# Substitutions in a nanobody directed at a bacterial peptidase C39 domain protein

The target is a bacterial peptidase C39 domain-containing protein. Its site is a mostly helical surface that combines nonpolar side chains with a few polar and charged ones. All structures and binding outcomes described here are predicted, not measured.

Target sequence: MLEPVVQEEATGCGIASVANILGKTYSEMKAVANAMGIHAPDKSLWSDTQYVRRMLSSAGVKTSADETPFESWEALPNLALLSIKHHQEEGKDYWHWVVFKRVGGQPFVLDSASYLPSNIRQDFDAMQPKWFIEVENA

Starting nanobody (VHH) sequence: EVQLVESGGGVVQPGGSLRLSCVASRISSSFNVMAWYRQTPGNQRDWLATITYEGNTDYADSVKGRFTVSRDNAKNTVYLQMNSLRPEDTALYYCRDLFSDYWGQGTLVTVSS

Folding the sequences together gives this model.
Amino acid sequence: MLEPVVQEEATGCGIASVANILGKTYSEMKAVANAMGIHAPDKSLWSDTQYVRRMLSSAGVKTSADETPFESWEALPNLALLSIKHHQEEGKDYWHWVVFKRVGGQPFVLDSASYLPSNIRQDFDAMQPKWFIEVENA
Amino acid sequence: EVQLVESGGGVVQPGGSLRLSCVASRISSSFNVMAWYRQTPGNQRDWLATITYEGNTDYADSVKGRFTVSRDNAKNTVYLQMNSLRPEDTALYYCRDLFSDYWGQGTLVTVSS
């Protein structure tokens, strides 16, 4: 049974996505993140991919070293951080973090956005991922 | 198995200080990001402070400036120095490894005149 995390801060999708991967609540993951100097309102993080890797590494979870271009939903690894909702502001790239996960061979996206009617998504055609980070199940 | 044992609780007057300790026995794979919580009867456990293995810290607003978390990794011990204690700090204090489900039994702190 999937228990998706709903972000408790407006810009908290990175923290929430790591919480989804680690099986922690938003508040538990925020406690870790903030101690590491990672704060959801910190605008410098909104175009950065390393802080999610730092949080996973602190829990002993390895990730791929680089972002891999998205090609198809079928080609995704069983667990990945995905970037969706890409946009540019003043030459900087921004995105929304979500988690792709297969459970029993079935693909799901865990999307923490608080406005969604369901935080477990399978409307794959509505999402336009640009790249992903593979997350190792360690 | 991992066991967390809190100690150092007691009775203190308002404005006083206490130093709590949390010792982890049989840590083989954890004791990484540690946190202190407290609980009053009938309420959820409230987060107070977090410390990473490297010594980076963060605090709840209610205790910032009065409480200090520290650690001695060679002794598998985390400390909570509590200064300027108030009656509302009366609670059962717990430590926790944030990457596990282990809680200690808690140590009672009572702040009263």
């Amino acid at each position: 049974m999937l228990e998706p995390v709903v972000q408790e801060e407006a810009t908290g999708c990175g923290i929430a996505s790591v919480a989804n991967i680690l099986g922690k609540t938003y508040s538990e993951m925020k406690a870790v993140a903030n101690a590491m100097g990672i704060h959801a309102p910190d605008k410098s993080l909104w175009s950065d991919t390393q802080y999610v890797r730092r949080m996973l590494s602190s829990a002993g979870v390895k990730t791929s070293a680089d972002e891999t271009p998205f090609e198809s939903w079928e080609a995704l690894p069983n667990l990945a951080l995905l970037s969706i909702k890409h946009h540019q502001e003043e030459g900087k790239d921004y995105w929304h973090w979500v988690v792709f996960k297969r459970v029993g061979g079935q693909p799901f996206v865990l999307d923490s956005a608080s406005y969604l009617p369901s935080n477990i998504r399978q409307d794959f055609d509505a999402m336009q991922p640009k790249w992903f980070i593979e997350v190792e199940n360690a | 198995e991992v066991q967390l044992v809190e100690s150092g609780g007691g009775v203190v007057q308002p404005g006083g200080s206490l130093r709590l300790s949390c010792v982890a026995s049989r840590i083989s794979s954890s004791f990484n990001v540690m946190a202190w919580y407290r609980q009053t009867p009938g309420n959820q456990r409230d987060w107070l402070a977090t410390i990473t293995y490297e010594g980076n810290t963060d605090y709840a607003d209610s205790v910032k400036g009065r409480f200090t978390v520290s650690r001695d990794n060679a002794k598998n011990t985390v400390y909570l120095q509590m200064n300027s204690l108030r009656p509302e700090d009366t609670a059962l204090y717990y430590c926790r490894d944030l990457f596990s489900d282990y809680w200690g039994q808690g140590t009672l702190v009572t702040v009263s005149s």

Residues are numbered sequentially along each chain, not by an antibody scheme. In the starting model, the binder's CDR2 loop lies against target Asn34 and Ala35, while CDR3 meets target Lys24, Glu28, Val32, Ser58 and Ala59. CDR1 reaches target Val32 and Ser58, and the binder's framework Trp47 rests on target Ala31.

(1) The first mutant changes binder Thr50 to Ala in CDR2, where the threonine rests against target Ala35. Predicted affinity falls relative to the starting design, and the model finds no reliable binding arrangement. Alanine lacks the threonine's hydroxyl and methyl groups, so it may leave this part of the interface underfilled.

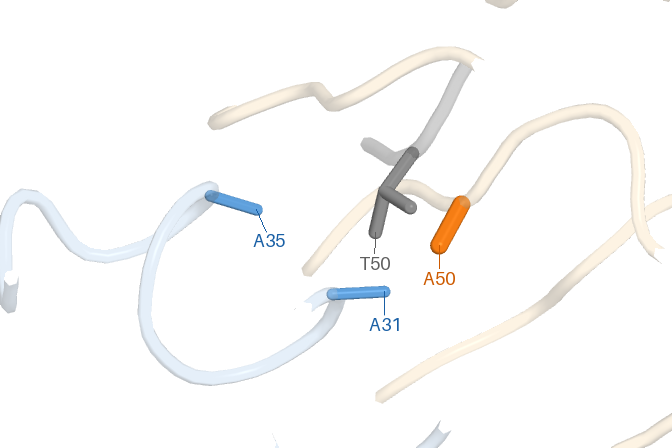
Binder Thr50 to Ala beside target Ala31 and Ala35, with the old side chain in gray, the new one in orange and target residues in blue. Each close-up shows one of several predicted models, with close polar atoms joined by dashes; the description keeps to bonds found in a majority of the models.

(2) Binder Ser100 to Glu alters a CDR3 residue that only grazes target Lys24. Modelled binding after this substitution is reduced, and the nanobody's placement becomes uncertain. A glutamate near a lysine could in principle form a salt bridge, and the contacts do not explain the loss.

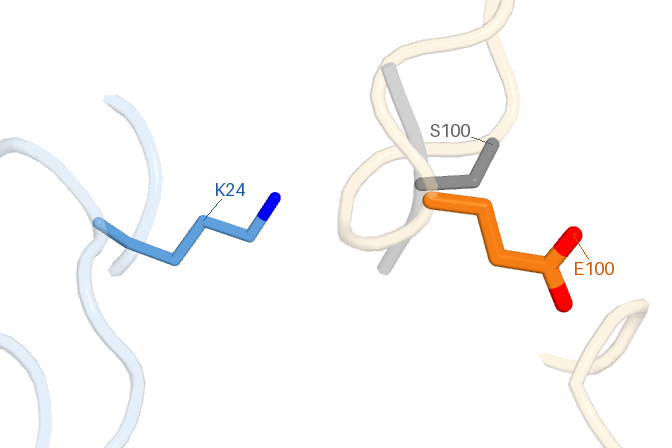
Binder Ser100 to Glu, overlaid on the earlier design's pose, near target Lys24.

(3) Binder Leu98 to Phe replaces a CDR3 residue that touches target Val32 and hydrogen-bonds through its backbone to target Lys24. Given this substitution, binding is predicted to drop. No dependable complex emerges, possibly because a broad, rigid ring fits poorly in the space that leucine occupies.

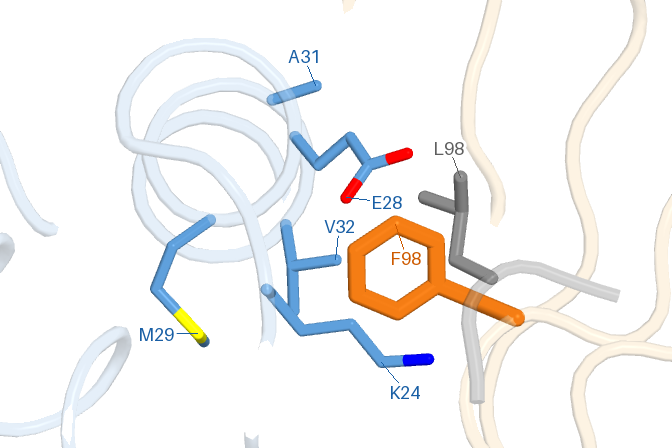
Binder Leu98 to Phe among target Lys24, Glu28, Met29, Ala31 and Val32.

(4) Binder Phe99 to Asn changes the next CDR3 residue, whose ring contacts target Val32, Ser58 and Ala59. In this mutant, the computed interaction is weaker than in the starting design, which is still the best design so far. The binding geometry is unresolved, but a small polar amide is probably a poor substitute for a ring lying on valine and alanine.

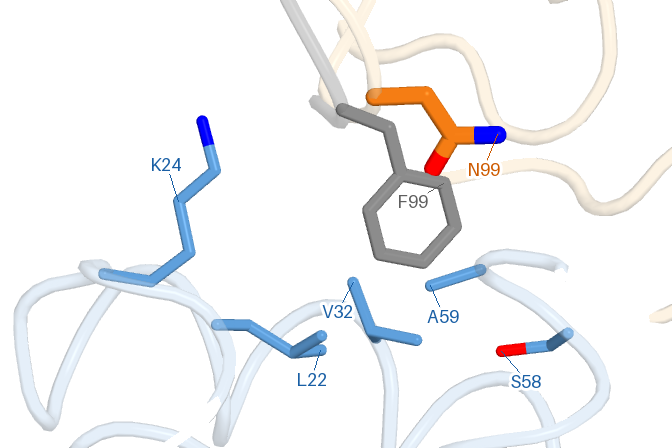
Binder Phe99 to Asn, overlaid on the earlier design's pose, with target Leu22, Lys24, Val32, Ser58 and Ala59.

(5) Binder Leu98 to Tyr returns to the leucine that meets target Lys24 and Val32. For this mutant, expected affinity falls relative to the starting design, and the nanobody cannot be placed with confidence. Both aromatic replacements lose ground, which suggests that the ring's size or shape matters more than tyrosine's hydroxyl.

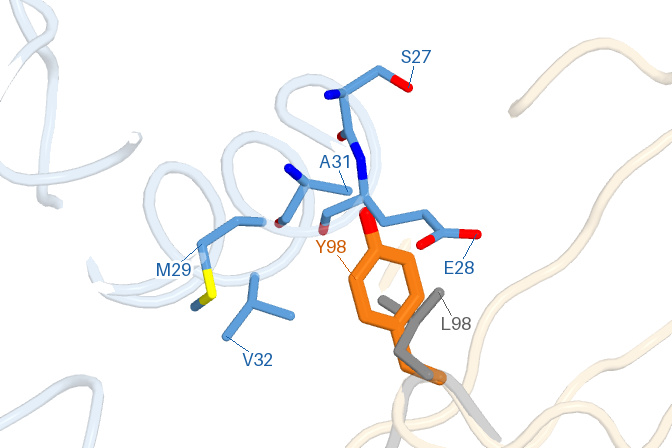
Binder Leu98 to Tyr, overlaid on the earlier design's pose, with target Ser27, Glu28, Met29, Ala31 and Val32.

(6) Binder Thr57 to Asn alters a CDR2 residue in marginal contact with target Ala35. Predicted binding after this substitution is improved, and the mutant becomes the best design so far. Asparagine makes equally little contact, so the interface offers no direct explanation. Removing a beta-branched side chain may ease the local backbone conformation.

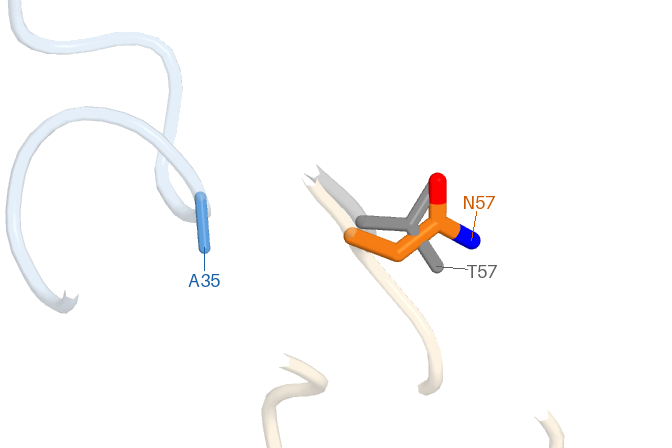
Binder Thr57 to Asn near target Ala35.

(7) With Asn57 retained, binder Asn56 to Gly removes a neighbouring side chain that also only brushes target Ala35. Modelled binding rises sharply, and Gly56 is carried forward. The glycine itself stays peripheral, but binder Phe99 gains contacts with target Leu22, Lys24 and Met29. Meanwhile, binder Arg96 loses its close packing against target Glu28, as does binder Leu98 against target Val32. Glycine allows backbone angles that other residues disfavor, and may let the nanobody settle with Phe99 more fully engaged.

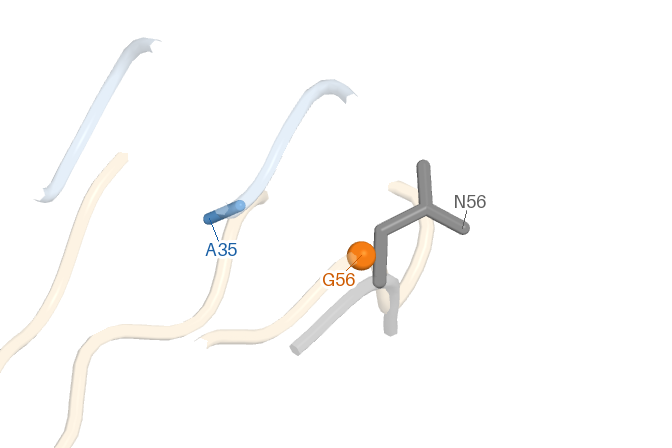
Binder Asn56 to Gly near target Ala35.

(8) Binder Asn32 to Pro lies in CDR1. The asparagine hydrogen-bonds to the backbone of target Ser58 in the starting model, but by now hardly reaches that residue. The mutant's predicted interaction is weaker than that of the best design so far. Proline makes no consistent target contact. Binder Leu98 regains target Val32, but packing is lost between binder Asp58 and target Ala35 and between binder Phe99 and target Lys24. Proline's constrained backbone may shift how the loops sit.

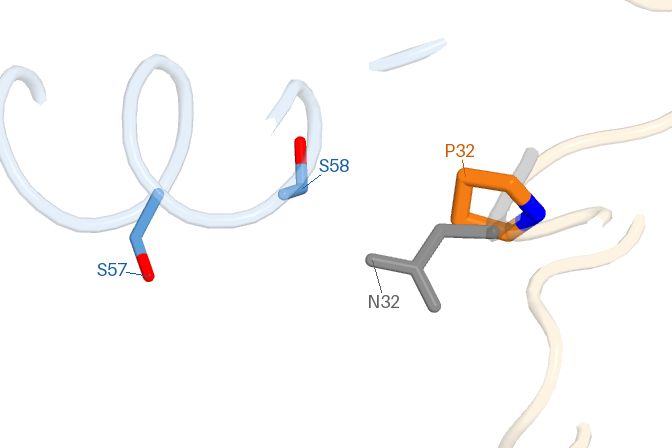
Binder Asn32 to Pro near target Ser57 and Ser58.

(9) Binder Asp58 to Leu replaces a CDR2 residue lying against target Asn34 and Ala35. Computed affinity falls steeply relative to the best design so far, and no well-defined complex results. The two side chains branch similarly, so polarity may be what matters: leucine cannot hydrogen-bond with water or nearby polar groups as aspartate can.

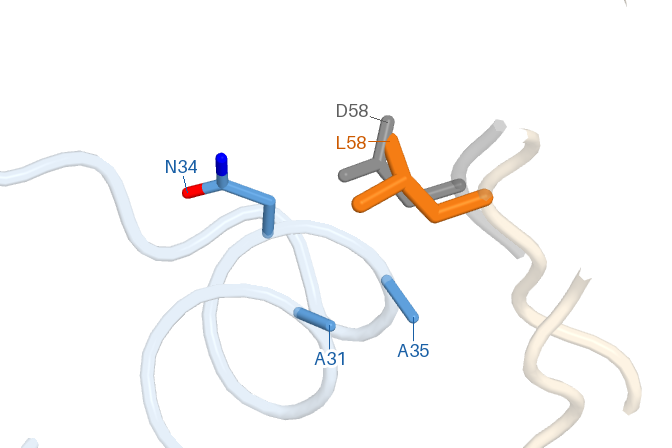
Binder Asp58 to Leu with target Ala31, Asn34 and Ala35.

(10) Binder Phe99 to Asn recurs, now in a design where the ring contacts target Leu22, Lys24, Met29, Val32, Ser58 and Ala59. Predicted binding is greatly reduced. Asparagine hydrogen-bonds to the backbone of target Ser58 and touches Ala59, but gives up the ring's other contacts. Binder Leu98 regains target Val32, while target Lys24 loses both its salt bridge with binder Asp101 and its proximity to the like-charged binder Arg96. The new hydrogen bond apparently cannot repay the lost nonpolar packing and ion pair.

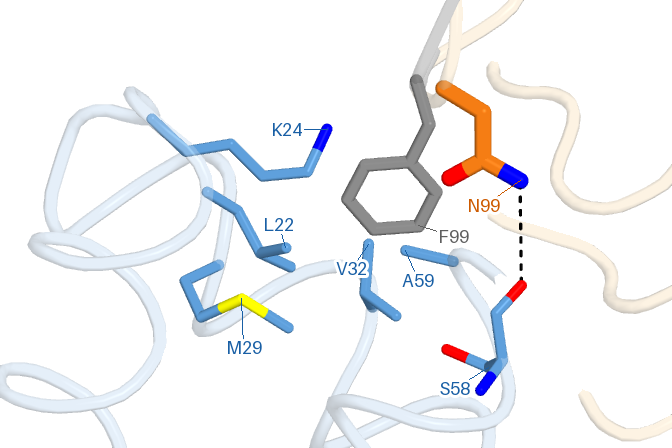
Binder Phe99 to Asn among target Leu22, Lys24, Met29, Val32, Ser58 and Ala59.

(11) Binder Phe99 to Gln puts a longer amide in place of the ring on the same target patch. Given this substitution, expected binding drops far below that of the best design so far. The model yields no trustworthy placement, suggesting that extra reach does not make a polar group suit this largely nonpolar surface.

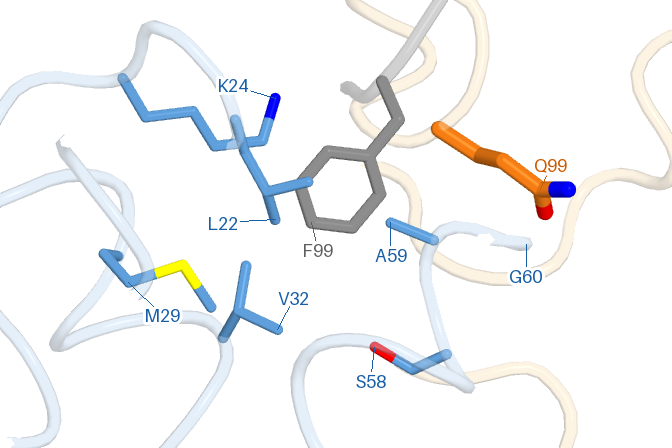
Binder Phe99 to Gln among target Leu22, Lys24, Met29, Val32, Ser58, Ala59 and Gly60.

(12) Binder Phe99 to Val exchanges the ring on that patch for a small, branched hydrocarbon. In this mutant, the modelled interaction is much weaker than in the best design so far, and the bound arrangement is uncertain. Hydrophobicity alone seems insufficient, since valine is probably too short to span the surface that phenylalanine covers.

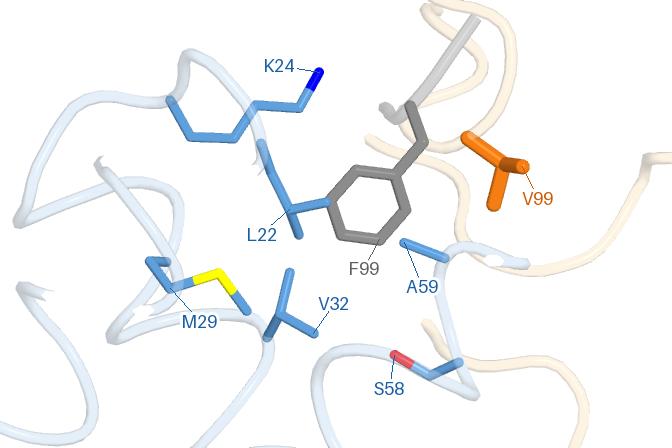
Binder Phe99 to Val among target Leu22, Lys24, Met29, Val32, Ser58 and Ala59.

(13) Binder Thr52 to Ile changes a CDR2 residue that sits on target Ala35. Predicted affinity rises relative to the best design so far, and Ile52 is kept alongside Gly56 and Asn57. Isoleucine preserves the contact with target Ala35 and adds one with Met36. It is beta-branched like threonine but longer and wholly nonpolar, which likely suits the methionine side chain.

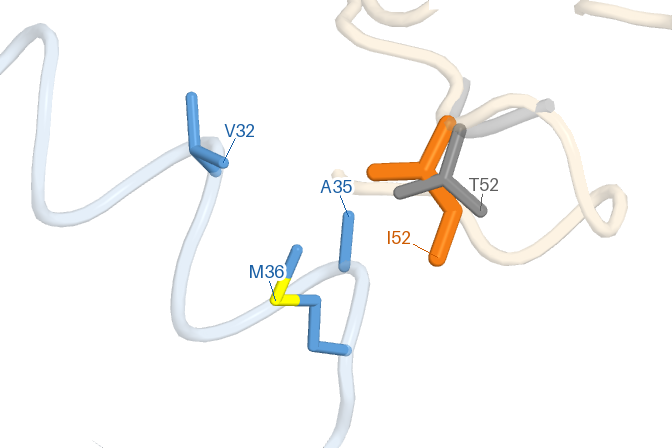
Binder Thr52 to Ile with target Val32, Ala35 and Met36.

(14) Binder Thr50 to Trp revisits a threonine that now lies against target Ala31 and Val32. Computed binding after this substitution is severely reduced, with no reliable fit to the target. The bulky indole probably crowds the helix. Together with the alanine result, this points to a space suited to a side chain of about threonine's size.

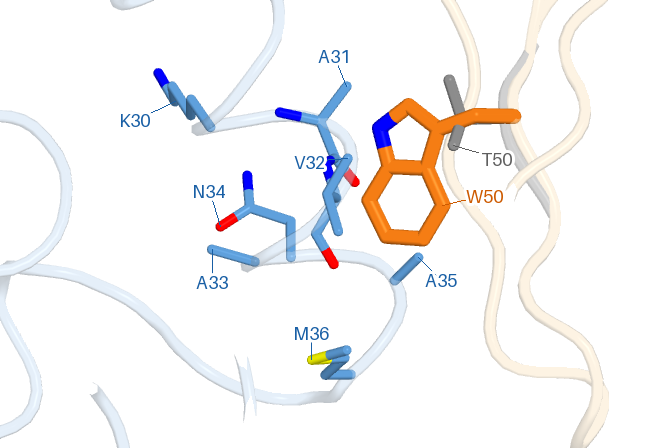
Binder Thr50 to Trp, overlaid on the earlier design's pose, beside target residues Lys30 through Met36.

(15) Binder Asp101 to Ala replaces the CDR3 residue that forms a salt bridge with target Lys24. Binding is predicted to drop sharply from the best design so far. Alanine has no persistent contact with the target, and binder Asp58, Leu98 and Phe99 lose packing against target Ala35, Lys24 and Met29, respectively. A new hydrogen bond from binder Tyr37 to target Glu28 does not compensate. The salt bridge may both position the lysine and offset its repulsion by binder Arg96.

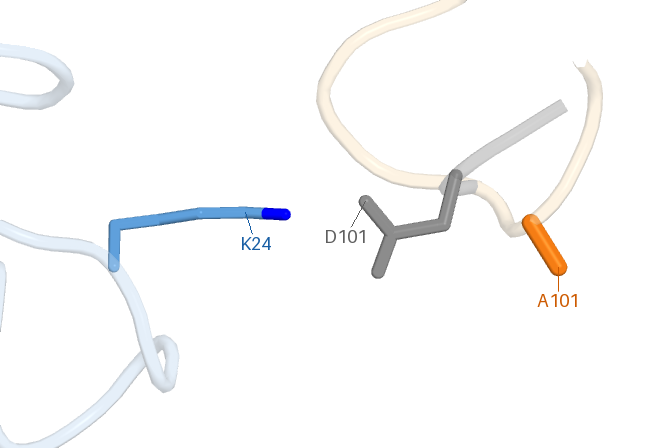
Binder Asp101 to Ala near target Lys24.

The best design overall combines Thr52 to Ile, Asn56 to Gly and Thr57 to Asn, all in CDR2. It is predicted to bind far better than the starting nanobody, and its interface is modelled with confidence.

Final sequence: EVQLVESGGGVVQPGGSLRLSCVASRISSSFNVMAWYRQTPGNQRDWLATIIYEGGNDYADSVKGRFTVSRDNAKNTVYLQMNSLRPEDTALYYCRDLFSDYWGQGTLVTVSS

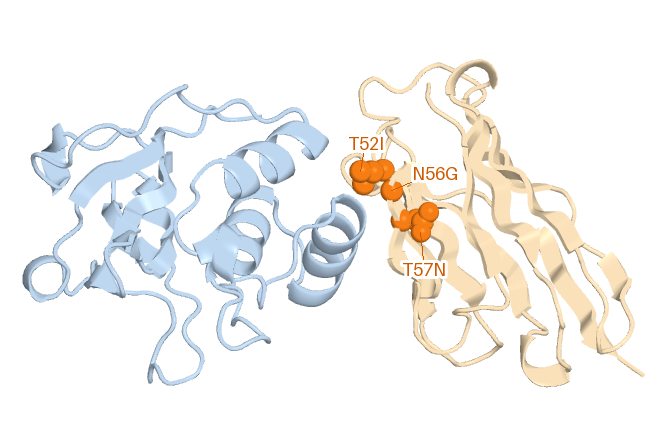
The whole final complex, with the target in pale blue, the binder in pale orange and side chains that differ from the start as orange spheres.

Against this target, the predictions favor a large nonpolar ring at binder position 99, where phenylalanine covers the patch around target Leu22, Met29, Val32 and Ala59. Beside it, they favor engaging target Lys24 with an acidic side chain at binder position 101 and the backbone of binder Leu98. Binder Arg96 pairs with target Glu28, and binder Val33 and Trp47 rest on target Val32 and Ala31, although no mutant tests these positions.

In the binder's CDR2, the predictions favor a compact threonine at position 50, a nonpolar isoleucine at 52 reaching target Met36, and a polar aspartate at 58 beside target Asn34. Glycine at 56 and asparagine at 57 appear to help indirectly, perhaps through loop shape. The models disfavor amides or valine at binder position 99, aromatic rings at 98, much smaller or larger residues at 50, proline at 32, glutamate at 100, and nonpolar replacements for the aspartates at 58 and 101.